Shaping a minibinder for a Streptomyces primase/polymerase domain

How can a pair of helices grip a surface where positive charges lie beside greasy side chains? This site, on the N-terminal domain of a bifunctional DNA primase/polymerase from Streptomyces, mixes arginines and a lysine with tryptophan, leucine and proline. A binder has to cover nonpolar surface while leaving the charged groups either water or a partner.

The target sequence: MTQHHPFAVNPREDWLASSSRLPGKAHDHWYRQGRPALLPTGVIFDAVRMPAVLVHAAVGSAEPDSVAGELSKILKGPVIAETGWYYALVPPRTTETWRSPLAVVRGRGAWLTVPRVDHTKPRHSGCHWSVPVEQVGKLCDPAGAAELLQVGRERLEDSER

The starting binder, 68 residues long: SKEEERQELIDYLIDAYAEVVAAGNDEKKDLLHFILEFLNKNPDATSELIGKTIDEILEYARKVKKAQ

Backbone model:
């Protein structure tokens, strides 16, 4: 029995997959294989690759729900987490204006591992949504991400005293 | 065309990446991520990789990554 997962009823996944030349492949990885999809950056989003140590210092916690709540308030857009890193999805061409030395921005020519939109727990996969996609086209504020990282750096420096 | 070959190679590597992630092999995952980015920045490398197996492409990736 082939269960036709309703691609047409999940516009957030359609939006993410639209970054890819073959969107159906992303949907197949998510739903038929239970795996994250590898999507190009620099098409409909860039990704700020933030060290988890800075993010945790900035928010004052490493507890996943606490981090997610604070990132949602600060960045107001989707964030992927993996071991050691948080990826804030920001507008395309953010590489052209990004000036912080505290993180690298993945843009044109790079790739991002993107979990299925309902994979919000750090369980089996290498990544999950710390802050889920709230609505189509809504991305994180790059200035907010840069400020967050700077706060994290300052708090780490203060705690080392 | 050369661009079609490049896109077919990219699609092949994306499928391999999904399998490698499911298998939990972090080294292969990192190498596939590296070579996909490398191909975008160095399109001429396509001709060296067309027709190779995943293992051969991973070995190429190891050599290129080490040289950097």

All structures and binding outcomes here are computer predictions, not measurements. Each step changes the parent, meaning the best design so far. Target residues are always identified as such, and all others belong to the binder.

1. What happens when I14V shortens a first-helix side chain resting against target K25 and W111, while E37I replaces a second-helix glutamate touching target A110? Predicted binding is greatly reduced, and the parent stays. No reliable bound structure emerges. Valine may leave a gap beside the tryptophan, but either change could be responsible.

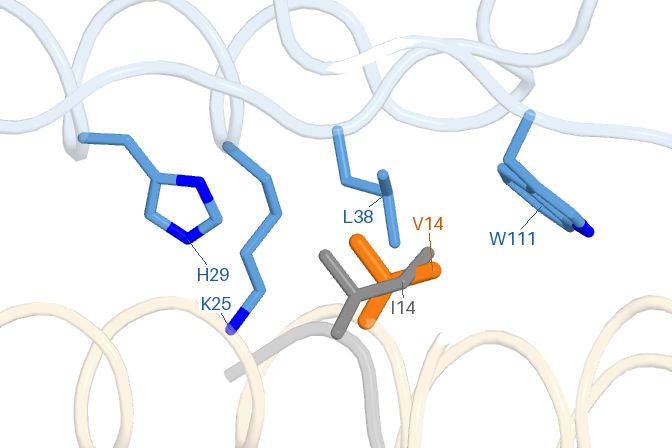
I14V near target K25, H29, L38 and W111, with the old side chain gray, the new one orange and target residues blue. Only one of the repeated predictions is pictured each time, with dashes for its possible hydrogen bonds; the text goes by what most predictions agree on, which may be fewer bonds.

2. E19 only grazes target R35, and E37 lies against target A110, so how does E19W with E37N fare? It ranks worse and is set aside. Its placement on the target is uncertain, leaving no contacts to explain the decline.

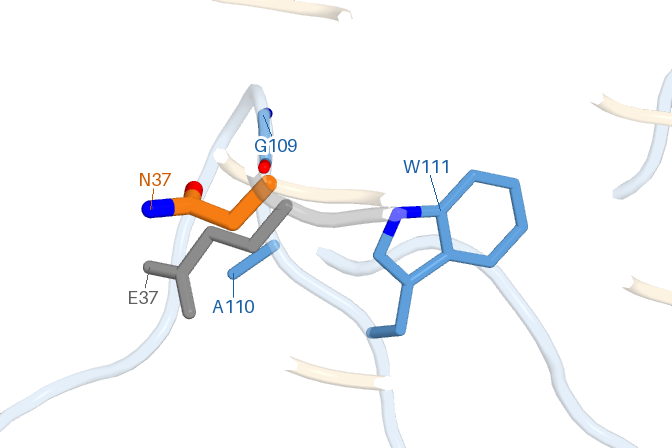
E37N beside target G109, A110 and W111.

3. What follows from I14R, which puts a charge against target K25 and W111, and Y17F, which alters a tyrosine that touches target L38 and hydrogen-bonds to target T113? Computed binding goes down steeply, and neither change is kept. There is no dependable pose to inspect, though arginine could repel the lysine, and phenylalanine lacks the hydroxyl for that hydrogen bond.

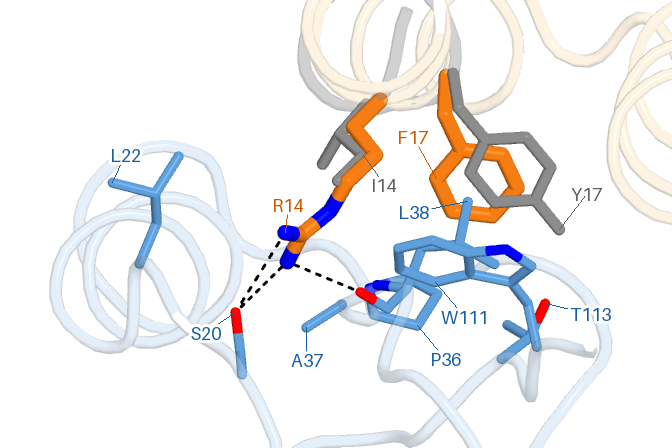
I14R and Y17F among target residues including L22, L38, W111 and T113.

4. Y17 meets target L38 and T113, while H33 leans on target W111 and hydrogen-bonds to its backbone and to target R106. What do Y17E and H33K do? The variant is expected to be a far weaker binder and is dropped. Its binding mode is unresolved. Exchanging two rings for flexible, charged chains plausibly costs packing.

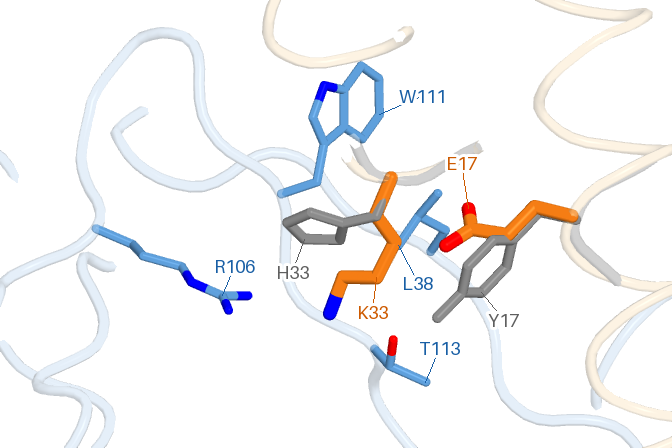
Y17E and H33K laid onto the parent's pose, with target L38, R106, W111 and T113.

5. Q7 hydrogen-bonds to target R21 and rests against it, and E37 contacts target A110. Where do Q7L and E37T lead? Predicted binding is greatly improved, and this becomes the parent. L7 lies against target R21 without the hydrogen bonds, while T37 only brushes target G109, A110 and W111. Leucine may suit the arginine's hydrocarbon stem, or the smaller, neutral threonine may sit more easily beside the loop. Their contributions cannot be separated.

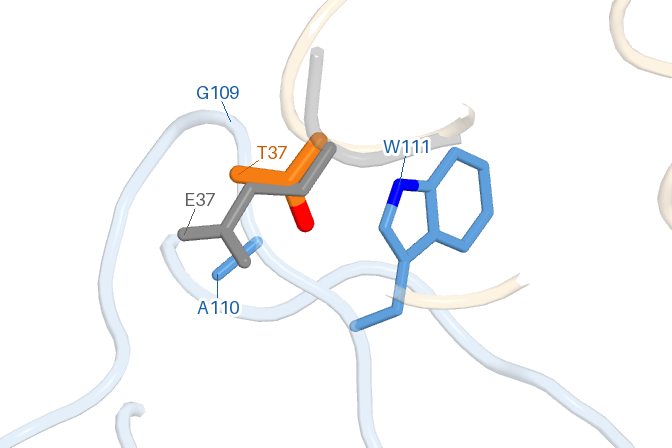
E37T next to target G109, A110 and W111.

6. How about D15A with L36V, given that D15 forms a salt bridge with target K25 and a hydrogen bond with target H29, and L36 holds target W111 through packing and a backbone hydrogen bond? The pair ranks far worse and is discarded. No trustworthy complex results. Alanine cannot make the aspartate's polar contacts, and valine has less reach than leucine and favors helices less.

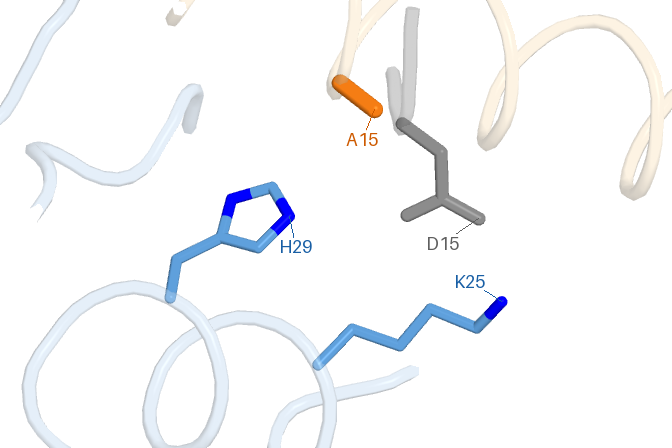
D15A with target K25 and H29.

7. L7 now sits against target R21, and I10 against target W111, so what comes of L7P and I10M? Computed binding goes down, and the parent stands. M10 still meets the tryptophan, but P7 scarcely reaches the arginine. That diminished contact, or proline's tendency to distort helices, may explain the result, though methionine could contribute.

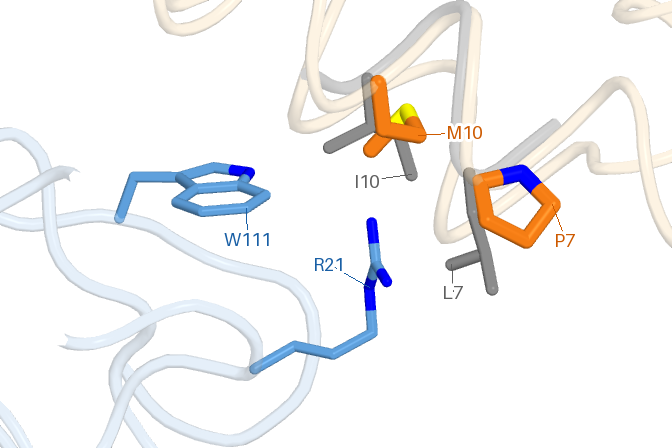
L7P and I10M near target R21 and W111.

8. In this parent D11 touches target L22, and I14 nestles among target K25, L38 and W111. What if both become aromatic through D11Y and I14F? The changes are predicted to destabilize the complex severely and are not kept. The binder cannot be placed with confidence, perhaps because the rings crowd this face of the helix.

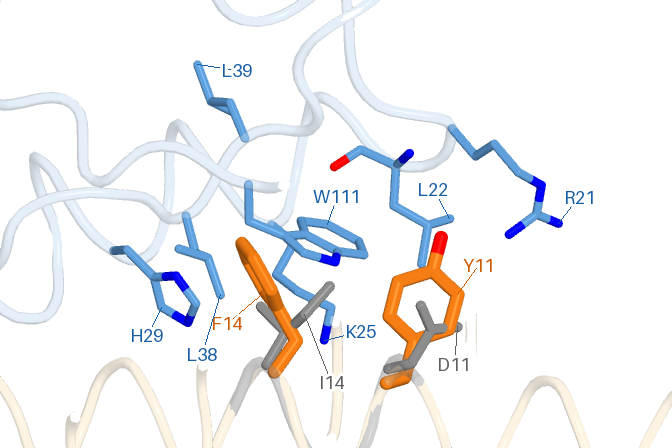
D11Y and I14F superimposed on the parent's pose, near target R21, L22, K25, L38 and W111.

9. What is the effect of K29R, at a lysine that skims target E82, together with L36K, at the leucine against target W111? Predicted binding is sharply reduced, so the parent remains. No clear bound arrangement is found. K29R preserves the charge, making the loss of a nonpolar partner for the tryptophan the likelier cause, though an unproven one.

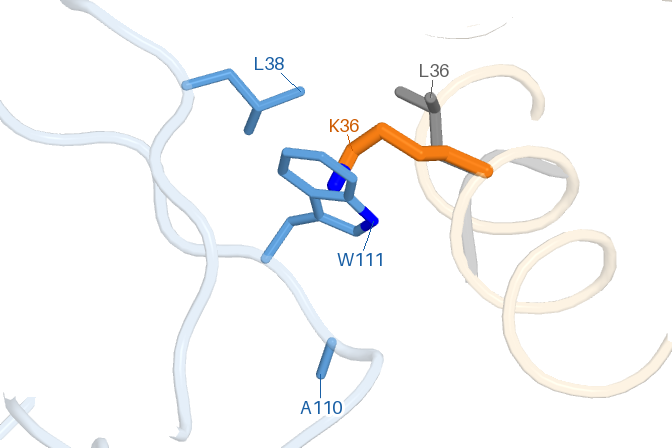
L36K laid onto the parent's pose, beside target L38, A110 and W111.

10. H33 engages target R106 and W111, whereas I50, in a loop, has no lasting target contact. How do H33N and I50K compare with the parent? Predicted binding is essentially unchanged, and the parent is retained. N33 keeps only the hydrogen bond to the backbone of target W111, and K50 finds no steady partner. This suggests that the histidine's other contacts are dispensable here.

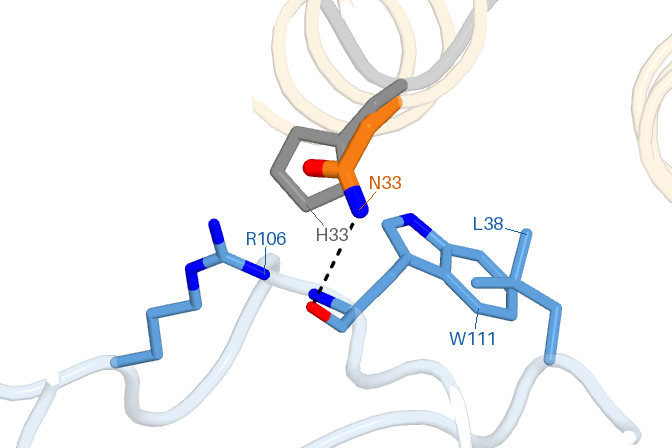
H33N with target L38, R106 and W111.

11. What happens when A18M and A22Q enlarge two alanines that touch target H29 and R35, respectively? The variant ranks worse and is left behind. M18 reaches target H29, P36, A37 and L38, and Q22 adds a hydrogen bond to target R35. Elsewhere salt bridges form, but R6 nears the like-charged target R21, V21 leaves target P36, and H33 loses its bond to target R106 and its packing on target W111. The binder seems to shift, and these mixed contacts do not settle the cause.

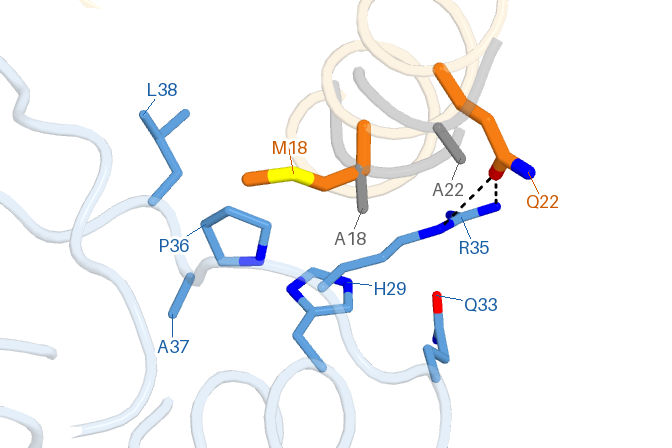
A18M and A22Q among target H29, R35, P36, A37 and L38.

12. D15 pairs with target K25 and H29, and in this parent E19 forms a salt bridge with target R35. What do D15S and E19V bring? Computed binding goes down a long way, and both are dropped. Although the pose is uncertain, removing two negative charges that face positive ones is a plausible cause.

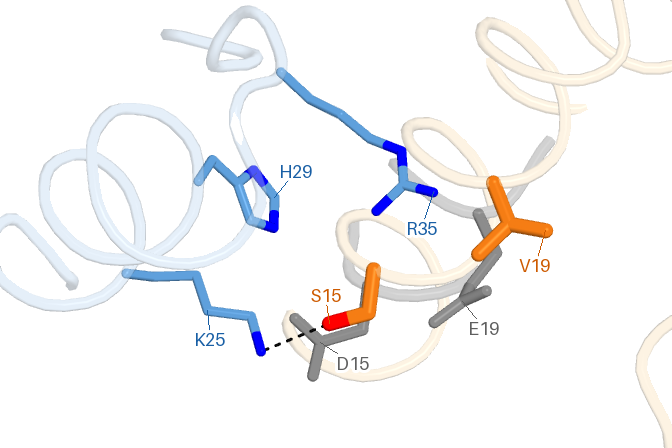
D15S and E19V facing target K25, H29 and R35.

13. How does the design respond to A18K, at the alanine against target H29, and E19Q, at the glutamate paired with target R35? It is expected to be a much weaker binder, and the parent holds. No convincing pose appears. Adding a positive charge and removing a negative one near the arginine may turn attraction into repulsion.

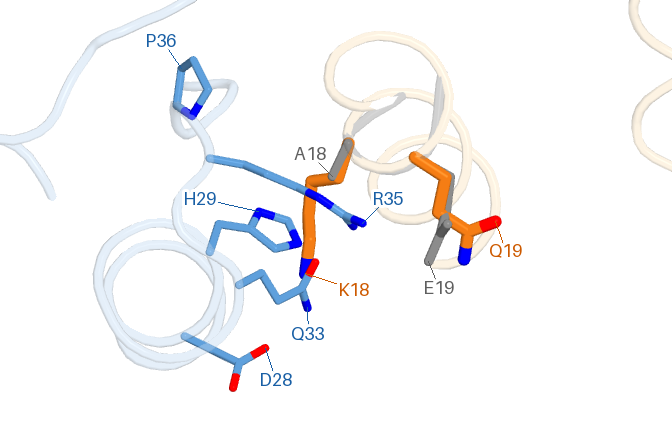
A18K and E19Q overlaid on the parent's pose, near target D28, H29 and R35.

14. I14 contacts target K25, L38 and W111, and D15 bonds to target K25 and H29, so what results from I14F with D15Y? This variant ranks far worse and is not carried forward. Its position on the target is unclear. Phenylalanine may fit poorly, as it may have in step 8, and tyrosine cannot replace the salt bridge.

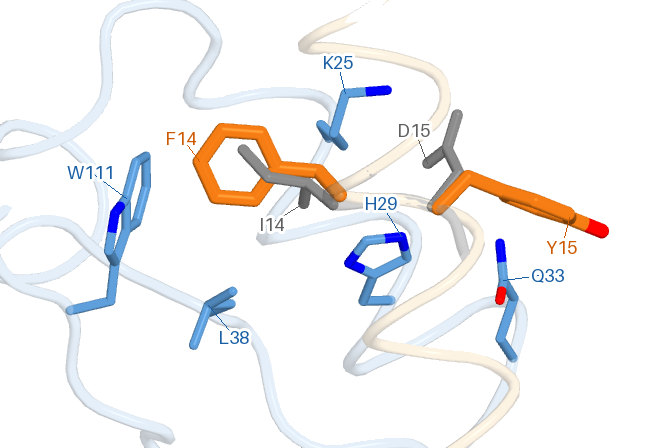
I14F and D15Y laid onto the parent's pose, with target K25, H29, L38 and W111.

15. A18 touches target H29, while K41 has no persistent target contact. What do A18F and K41L do? They are predicted to stabilize the complex, giving a new parent. F18 spreads across target H29, R35, P36, A37 and L38, and L41 meets target G109. E3 and D11 gain salt bridges to target R21 and K25, respectively, although R6 approaches that same arginine. Y17 loses its hydrogen bond, and V21 and A22 their packing. Methionine reached much the same patch in step 11, so reach alone seems insufficient. The flat ring, the new leucine or both may supply the gain.

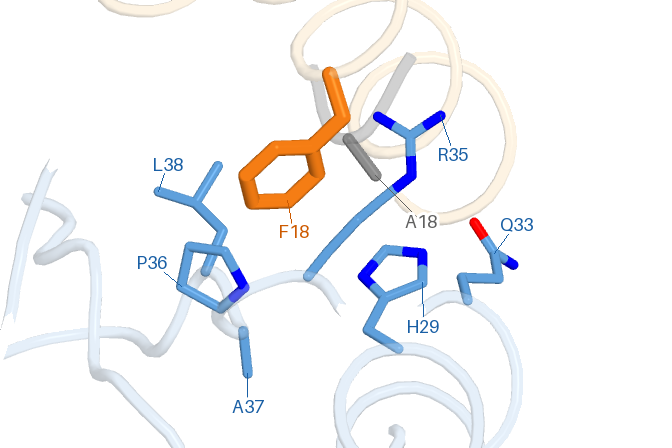
A18F among target H29, R35, P36, A37 and L38.

16. D11 now pairs with target K25, and N40 touches target G109 and W111 while hydrogen-bonding to the glycine's backbone. What follows from D11E and N40A? Predicted binding is greatly reduced, and the parent stays. E11 keeps the salt bridge, but A40 retains only its packing on target G109. I14 also loses contact with target K25, and D15 its bond to target H29. The missing amide may loosen the second helix, or the longer glutamate may displace the first.

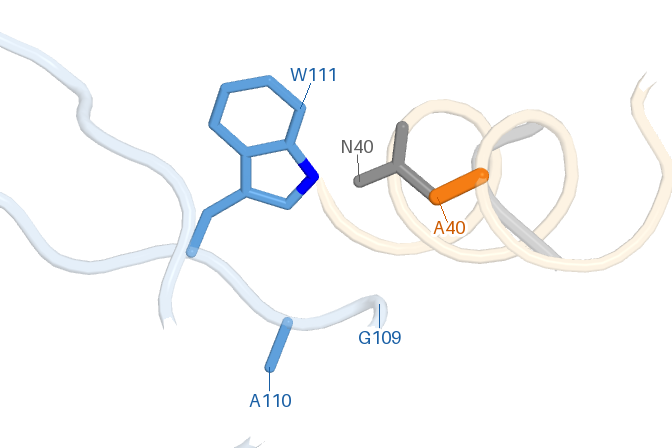
N40A beside target G109, A110 and W111.

The best design overall comes from step 15. It carries Q7L, A18F, E37T and K41L, ranks far better than the start, and has a confidently predicted interface.

Its sequence: SKEEERLELIDYLIDAYFEVVAAGNDEKKDLLHFILTFLNLNPDATSELIGKTIDEILEYARKVKKAQ

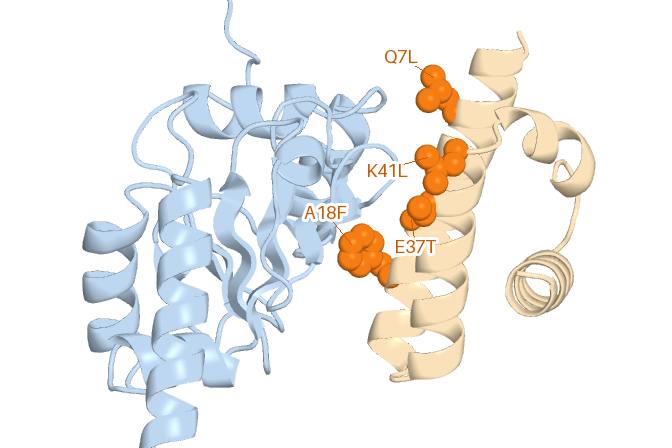
The whole final complex, with the target pale blue, the binder pale orange and side chains that differ from the start as orange spheres.

The predictions favor a nonpolar center, with I10, I14 and L36 around target W111, and I14 and Y17 against target L38. Beside it, they favor aspartates at 11 and 15 facing target K25, and an asparagine at 40 bonding to the backbone of target G109. At the edges, the preferred combinations are leucine at 7 with threonine at 37, and phenylalanine at 18 with leucine at 41. Position 33 accepts histidine or asparagine.

Because the changes came in pairs, the cautions are inferences. The predictions argue against resizing I14, introducing charge at 14, 17, 18 or 36, removing the acids at 15 and 19 or the amide at 40, and placing proline in the first helix. They favor closely fitted nonpolar side chains over the tryptophan and leucine, bordered by acids that meet the target's positive charges.